Mutating a minibinder against a bacterial GIY-YIG catalytic domain protein

Target sequence: MDPGPRRGDGGMMEKKFWVYMLASKEYGTLYIGVTSDLKKRIWEHKSKVAEGFTEKYDVQNLVWFEEHQNAESAITREKQMKEWKREWKLNRIKDMNPEWRDLYEDICK

Starting binder sequence: MTPEEILRQAIREARAEPGATKESVIIAMLERYEEAKEREAAEGDPEAPSSPKVDEAYNDLMKFIREVRAQ

In silico complex, binder last:
Amino acid sequence: MDPGPRRGDGGMMEKKFWVYMLASKEYGTLYIGVTSDLKKRIWEHKSKVAEGFTEKYDVQNLVWFEEHQNAESAITREKQMKEWKREWKLNRIKDMNPEWRDLYEDICK
Amino acid sequence: MTPEEILRQAIREARAEPGATKESVIIAMLERYEEAKEREAAEGDPEAPSSPKVDEAYNDLMKFIREVRAQ
């Protein structure tokens, strides 16, 4: 039998963190979040919606994200962005993702 | 459970894990905080201000992170 899994720290020194925005549709309702694992978090959100709970807002498309090197930076940024005018958030989305594509497909490649 | 209660429980559970580190505790706290925020957003308006309880949890999380990093 092969030995069990090795330690997960070979070559990896620190975890990365992500600030992200979800949208219901182009120019739709926005949600701003922070996570240590972007792919997993977005998958979890989409899975909850798919399980048949109809949410008041169908906010599940990943339209913007930003990588951070530590938790404090990401959480501080998320809090800051939560206070922005909606127009400022929309401008950031348009800069990165003018077509409002669901970027989940891109991060999963 | 309230977001504050969720965060406190996440800290206890993360500290009890074999091999827990300051970083693994921070990650666990962040995940629980984010889940609480998502739950509140799903039940109301995602663009509304966070509840006072979520804001308190945010402050506790940031205080813990800063204390850990000052070491």

All structures and binding outcomes here were predicted computationally, and none was measured in an experiment.

The first variant, with proline in place of Lys22, behaved in the prediction as a binder equivalent to the starting design. Neither residue made steady contact with the target from this spot in the binder's second helix. The starting design remained the template for further mutations.

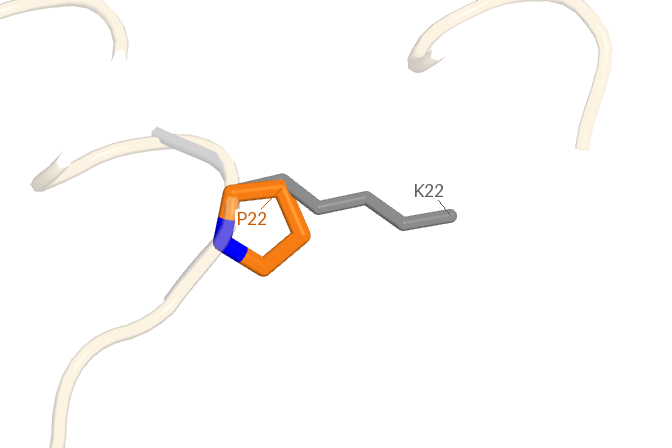
Proline in place of Lys22, with the old side chain gray and the new one orange; target residues, blue in these close-ups, are too distant to appear. Dashes in these pictures mark polar contacts in a single prediction; the text goes by what most predictions agree on, which may be fewer bonds.

With asparagine in place of Asp55 and alanine in place of Glu56, both in the third helix, predicted affinity moved upward. Asp55 had formed a salt bridge with target Lys79, and asparagine hydrogen-bonded to it instead. Position 56 had no steady contact before or after. A charge was evidently not needed opposite Lys79, though neither mutation could be credited alone. This variant became the template.

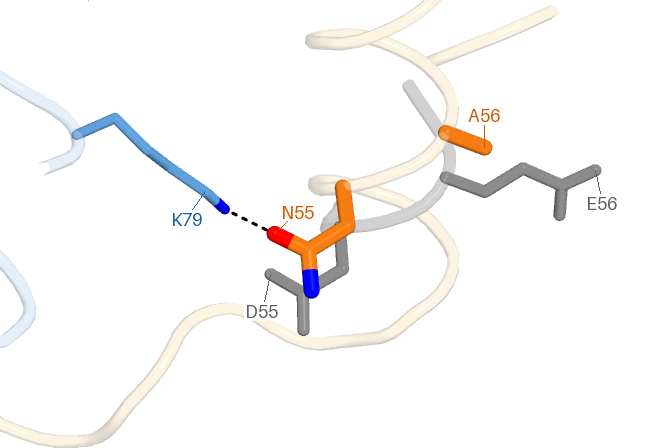
Asparagine in place of Asp55 and alanine in place of Glu56, with target Lys79.

Swapping in lysine in place of Glu34 and serine in place of Asp45 left a much weaker predicted binder. From the second helix, Glu34 had hydrogen-bonded to target Tyr20, Tyr31 and the backbone of Val34. Lysine lost those bonds and brought a positive charge near target Arg41. Loop position 45 only grazed target Tyr57 in either form, so the lysine was the likelier cause. The pair was dropped.

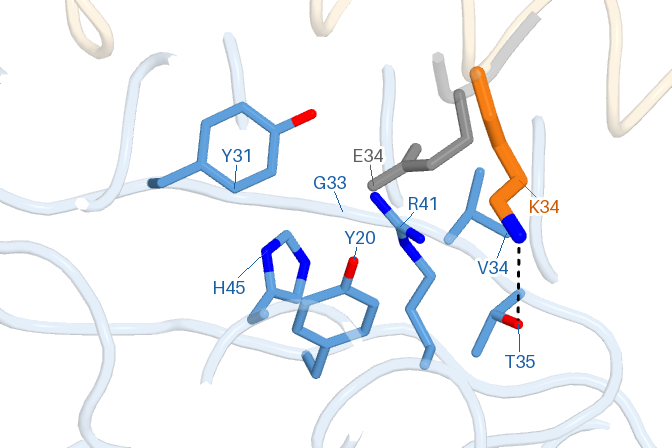
Lysine in place of Glu34, with target Tyr20, Tyr31, Val34 and Arg41.

Tyrosine in place of Ala41, in the second helix, was predicted to give a worse binder and was not kept. Both side chains packed against target Tyr31, and binder Tyr33 even gained contacts with target Val34 and Glu78. The contacts did not explain the decline, though the ring may have been too bulky for a space that suited a methyl group.

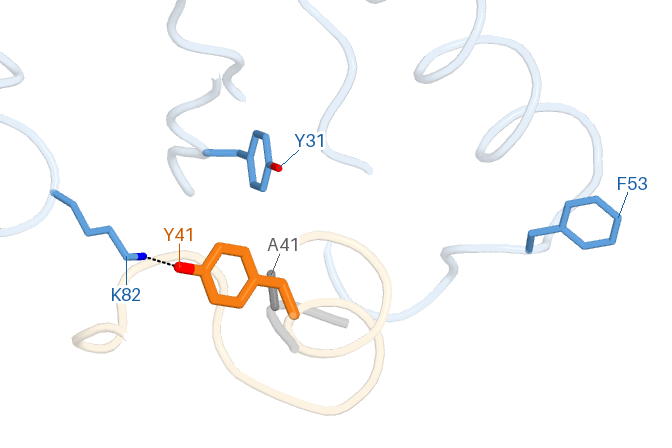
Tyrosine in place of Ala41, with target Tyr31, Phe53 and Lys82.

With glutamate in place of Gln9, predicted binding was on par with that of the template. Neither side chain engaged the target from this first-helix position, which probably left the added charge little to act on. Gln9 stayed.

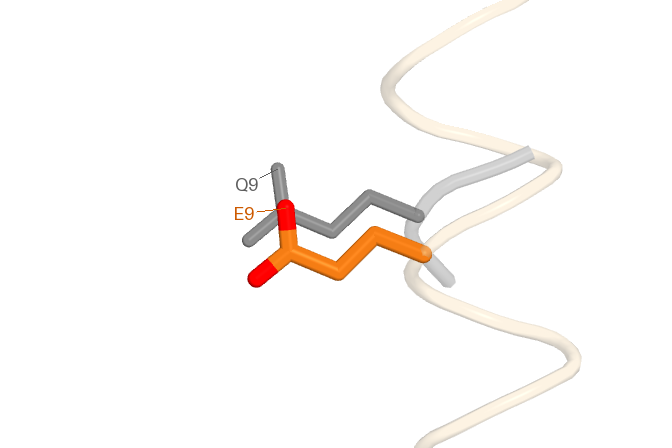
Glutamate in place of Gln9, with no target residue near enough to draw.

With histidine in place of Lys22, leucine in place of Glu34 and alanine in place of Pro49, the modelled association seemed to deteriorate sharply. Positions 22 and 49 had little or no contact either way. Leucine packed against target Val34 but could not supply the hydrogen bonds of Glu34, and binder Leu30, Ala41 and Pro46 also lost packing. As with lysine earlier, losing those bonds was a plausible cause, although it was not tested alone. The template was unchanged.

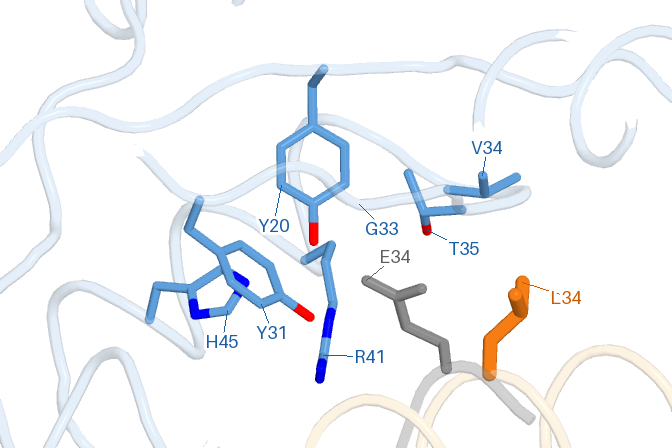
Leucine in place of Glu34, with target Tyr20, Tyr31, Gly33 and Val34.

The variant with methionine in place of Glu38 behaved much like the template in the prediction. This second-helix glutamate had formed salt bridges with target Arg41 and Lys48 and a hydrogen bond with His45. Methionine packed against those residues and target Tyr31, while binder Glu31 gained hydrogen bonds to target Thr35 and the backbone of Ser36. The new contacts may have offset the lost ones. Glu38 was retained.

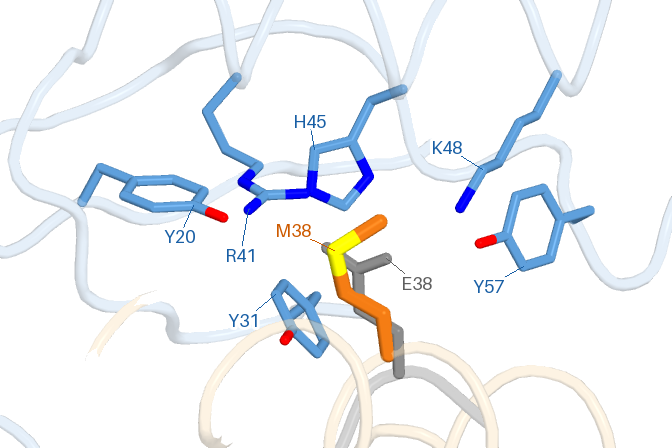
Methionine in place of Glu38, with target Tyr31, Arg41, His45 and Lys48.

With leucine in place of the neighbouring Lys37, predicted affinity hardly moved. Lysine had hydrogen-bonded to the backbone of target Ile32 and formed a salt bridge with Glu78, whereas leucine simply packed against Glu78. Binder Tyr33 picked up a hydrogen bond to that glutamate, perhaps compensating. The template kept its lysine.

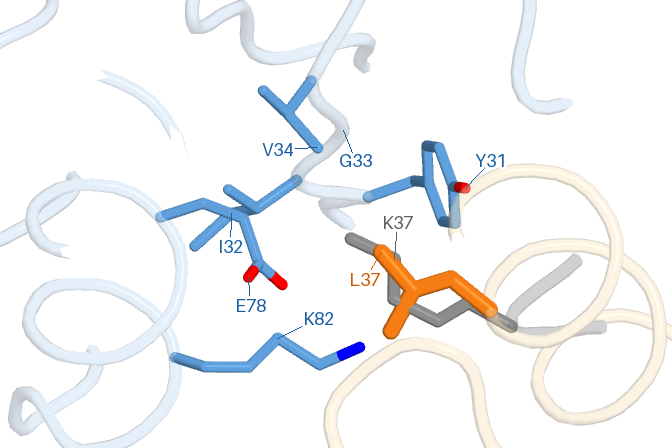
Leucine in place of Lys37, with target Ile32, Glu78 and Lys82.

Swapping in leucine in place of Pro46 left a weaker predicted binder, which was set aside. In the loop after the second helix, proline had packed against target Thr29 and Tyr57, with a backbone hydrogen bond to Lys82. Leucine also reached target Tyr31 and Val59, but the backbone bond moved to Tyr57 and binder Ala41 lost its packing on Tyr31. Proline's rigid ring may have held the loop in a shape worth more than the extra packing.

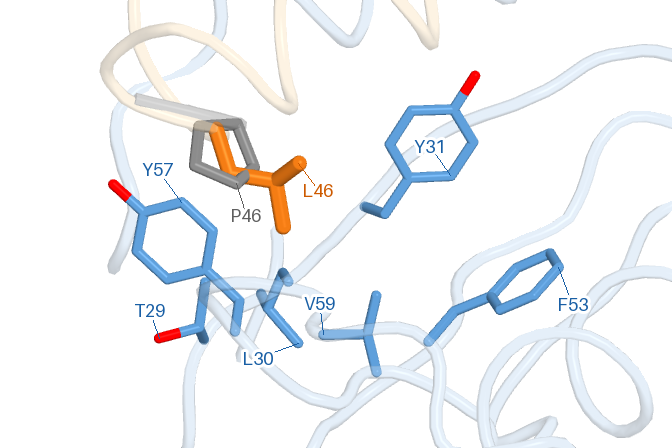
Leucine in place of Pro46, with target Thr29, Tyr31, Tyr57 and Val59.

The next variant carried methionine in place of Glu23, methionine in place of Leu30, arginine in place of Tyr33 and isoleucine in place of Leu61. It was predicted to be a better binder. Glu23 and Tyr33 had only brushed the target, whereas Met23 packed against target Lys15 and Phe17, and Arg33 lay against target Ile75 and formed a salt bridge with Glu78. Met30 kept leucine's contacts with target Phe17 and Val34 but not Thr35 or Ile75, and position 61 stayed on Ile75. The new packing and charge pairing were plausible sources of the gain, but none was isolated. All four mutations entered the template.

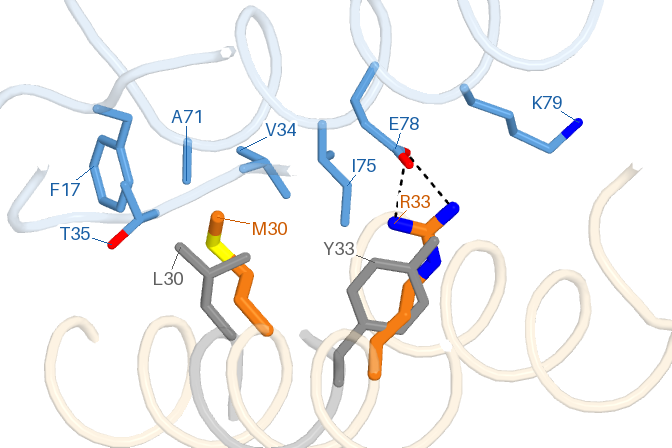
Methionine in place of Leu30 and arginine in place of Tyr33, with target Phe17, Val34, Ile75 and Glu78.

With leucine in place of Ile26, glutamine in place of Met30, glutamate in place of Arg33 and threonine in place of Ala42, predicted binding was far worse than the template's. No reliable complex emerged, so only the old contacts could be read. Met30 had covered hydrophobic target Phe17 and Val34, Arg33 had paired with Glu78, and Ala42 had rested on target Phe53. A polar amide on the hydrophobic patch and an acid facing an acid could both have hurt. The variant was discarded.

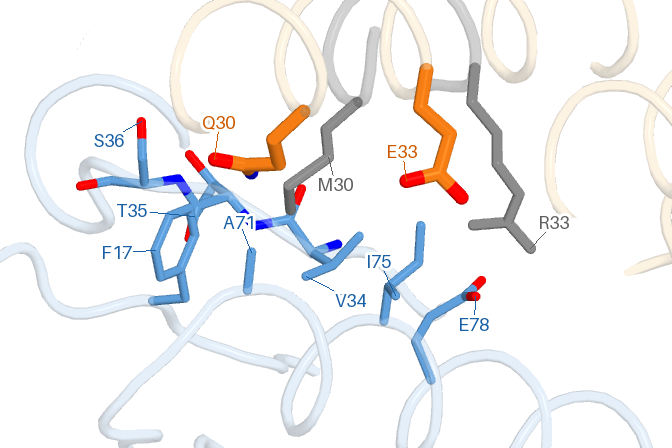
Glutamine in place of Met30 and glutamate in place of Arg33, overlaid on the earlier pose, with target Phe17, Val34 and Glu78.

With glutamate in place of Met23, proline in place of Glu38, valine in place of Glu47 and proline in place of Arg69, the predicted association seemed to deteriorate severely, and the binder could not be placed with confidence. Met23 had packed on target Phe17, while Glu38, Glu47 and Arg69 had formed salt bridges with target Arg41, Arg86 and Glu72, respectively. The replacements could form none of those bridges, and both prolines fell in helices, which they tend to disrupt. None was kept.

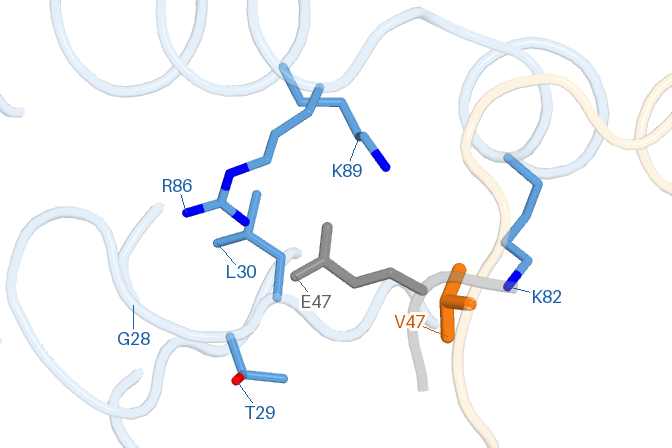
Valine in place of Glu47, overlaid on the earlier pose, with target Leu30, Arg86 and Lys89.

A variant with phenylalanine in place of Ala42, glycine in place of Ala48, methionine in place of Tyr58 and glutamine in place of Ile65 behaved as a heavily compromised binder in the prediction. Its position on the target was also uncertain. In the template, Ala42 met target Phe53 and the Ala48 backbone bonded to Lys82, while Tyr58 and Ile65 packed along the target helix at Ala71, Glu72, Ile75 and Lys79. Crowding, a looser loop or poorer packing could each have contributed. The template stood.

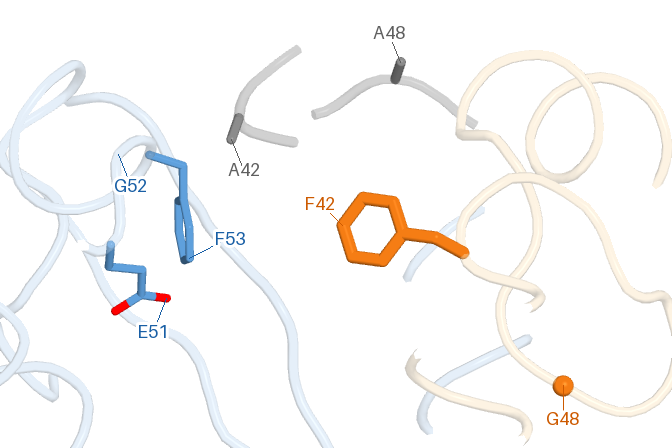
Phenylalanine in place of Ala42 and glycine in place of Ala48, overlaid on the earlier pose, with target Glu51, Gly52 and Phe53.

With serine in place of Met30, glycine in place of Ala42, histidine in place of Tyr58 and threonine in place of Ile65, predicted affinity moved steeply downward. Ser30 scarcely reached target Phe17 and Val34, and Thr65 only skimmed Glu72. Gly42 traded packing on target Phe53 for a backbone bond to Lys56, while His58 still lay on target Ile75 and Lys79. The smaller side chains probably left the interface underfilled, and the set was rejected.

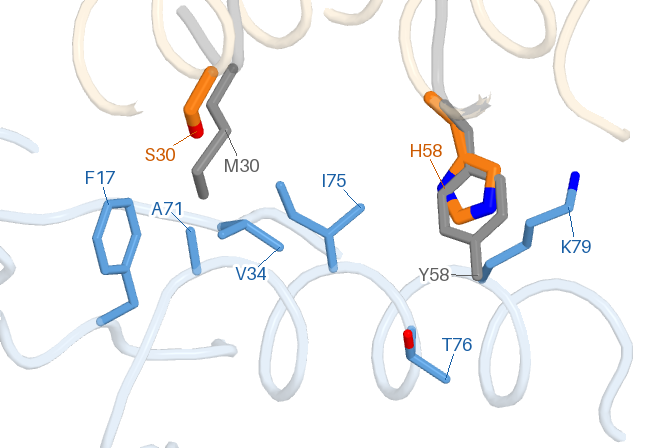
Histidine in place of Tyr58 and serine in place of Met30, with target Phe17, Val34, Ile75 and Lys79.

Swapping in arginine in place of Glu17, phenylalanine in place of Lys53 and leucine in place of Asp60 left a stronger predicted binder. None of these binder positions, one in a loop and the others in the third helix, touched the target steadily before or after. Binder Met30 gained packing on target Ile75, so the effect may have been indirect. The three mutations were carried forward together.

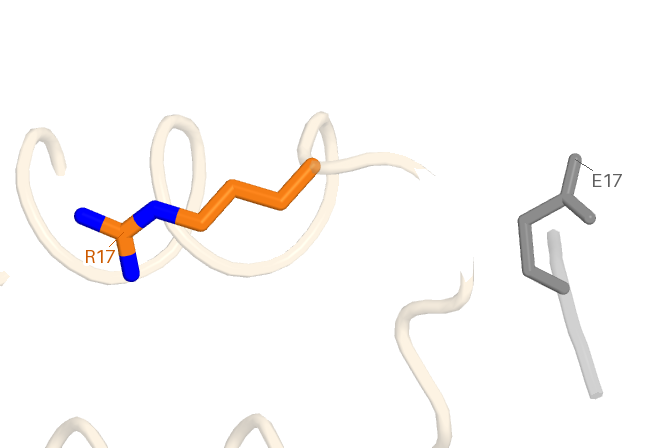
Arginine in place of Glu17, with the old binder overlaid on the new pose and no target residue in range.

Phenylalanine in place of Met62 was predicted to make a worse binder. Both residues packed against target Glu72 from the third helix, but binder Arg33 lost its contact with target Ile75. The rigid ring may have fitted less comfortably than flexible methionine, which was retained.

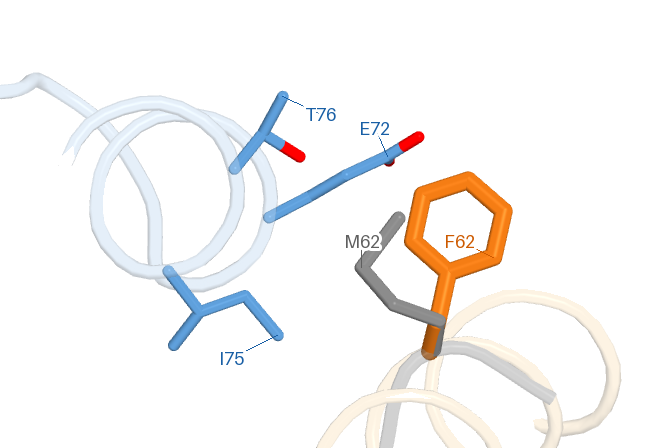
Phenylalanine in place of Met62, with target Glu72, Ile75 and Thr76.

With glutamate in place of Lys37, proline in place of Ala42 and arginine in place of Glu47, predicted binding was much worse than the template's, and the binder shifted on the target. Glu37 paired with target Lys82 but sat near the like charge of Glu78, and Pro42 made no steady contact. Arg47 lost the glutamate's hydrogen bond to the backbone of target Leu30 and its salt bridge with Arg86. Leucine had been tolerated at 37, so reversed charges or the helical proline were likelier causes than loss of the lysine. The variant was dropped.

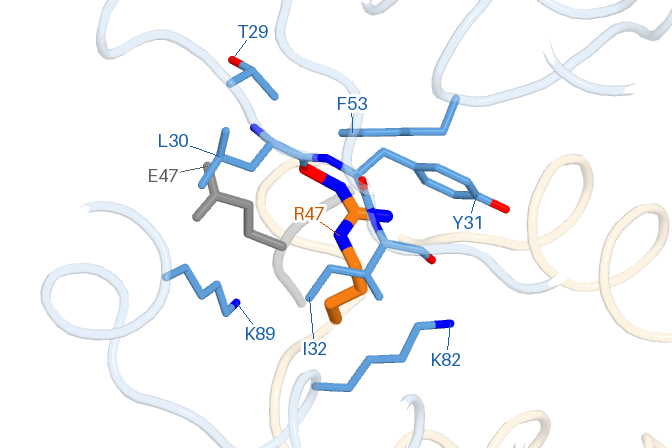
Arginine in place of Glu47, with target Thr29, Leu30, Lys82 and Lys89.

With lysine in place of Arg33, aspartate in place of Glu47, serine in place of Asn55 and phenylalanine in place of Met62, the modelled association seemed to deteriorate greatly, and the binder moved. Lys33 kept the bridge to target Glu78 but not the packing on Ile75. Asp47 paired with target Lys89 but lost Leu30 and Arg86, suggesting that length mattered as well as charge. Ser55 lost a marginal contact with target Lys79. Phe62 added packing on target Ile75 and Thr76, but had already been unfavorable alone. None was adopted.

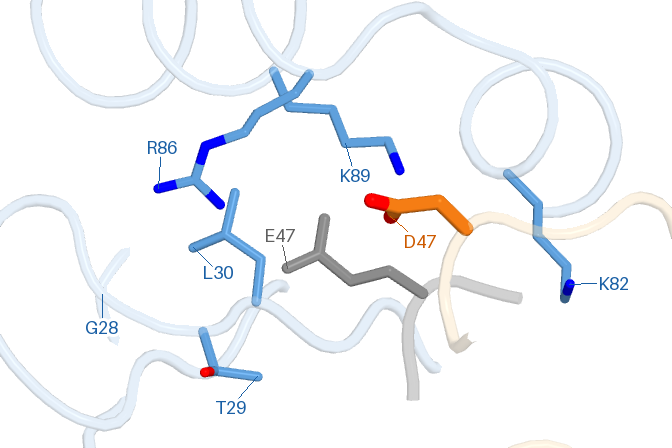
Aspartate in place of Glu47, with target Leu30, Arg86 and Lys89.

The variant with methionine in place of Ala57 behaved as an improved binder in the prediction and became the template. Neither residue contacted the target steadily. Next to it in the third helix, Tyr58 gained a hydrogen bond to target Thr76. Binder Lys37 added packing on target Glu78, and Glu38 moved from target Tyr31 and His45 to Phe53. The benefit may have come from a small adjustment in how the helices sat.

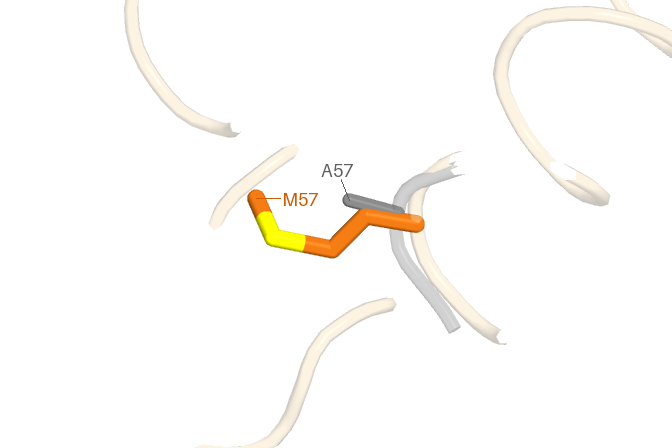
Methionine in place of Ala57, with no target residue close enough to show.

This variant was the best overall, with a confidently modelled interface and far better predicted binding than the starting design. It carried Arg17, Met23, Met30, Arg33, Phe53, Asn55, Ala56, Met57, Leu60 and Ile61 as its mutations.

Final binder sequence: MTPEEILRQAIREARARPGATKMSVIIAMMERREEAKEREAAEGDPEAPSSPFVNAMYNLIMKFIREVRAQ

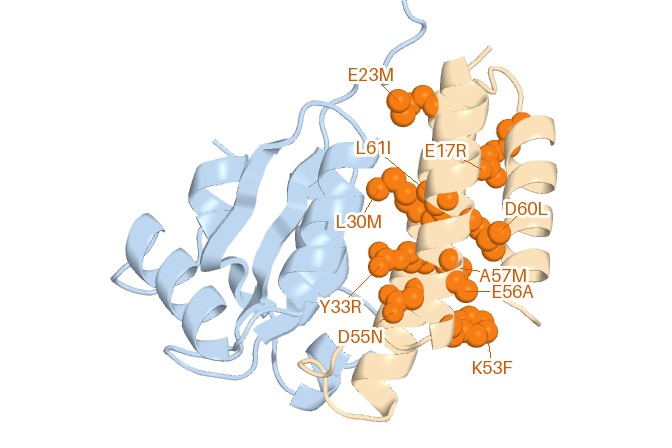
The final complex, with the target pale blue, the binder pale orange and the side chains that differ from the start as orange spheres.

For this target, the predictions favored substantial hydrophobic side chains at binder positions 23, 27 and 30, covering target Phe17 and Val34, and Tyr58, Ile61, Met62 and Ile65 along the target helix from Glu72 to Lys79. They favored arginine at 33 facing target Glu78, glutamate at 34 bonding to the backbone of target Val34, and glutamate at 47 reaching target Leu30 and Arg86. Much of this evidence came from combined mutations. Single mutations supported a small residue at 41, proline at 46 and methionine over phenylalanine at 62, while 37 tolerated leucine and 38 methionine. Positions without direct contact, such as 57, were also worth varying.

The predictions disfavored variants that put like charges opposite target Glu78, Arg41 or Arg86, small or polar residues on the hydrophobic patch, or prolines in helices at contact positions. Additional contacts did not by themselves mean better predicted binding.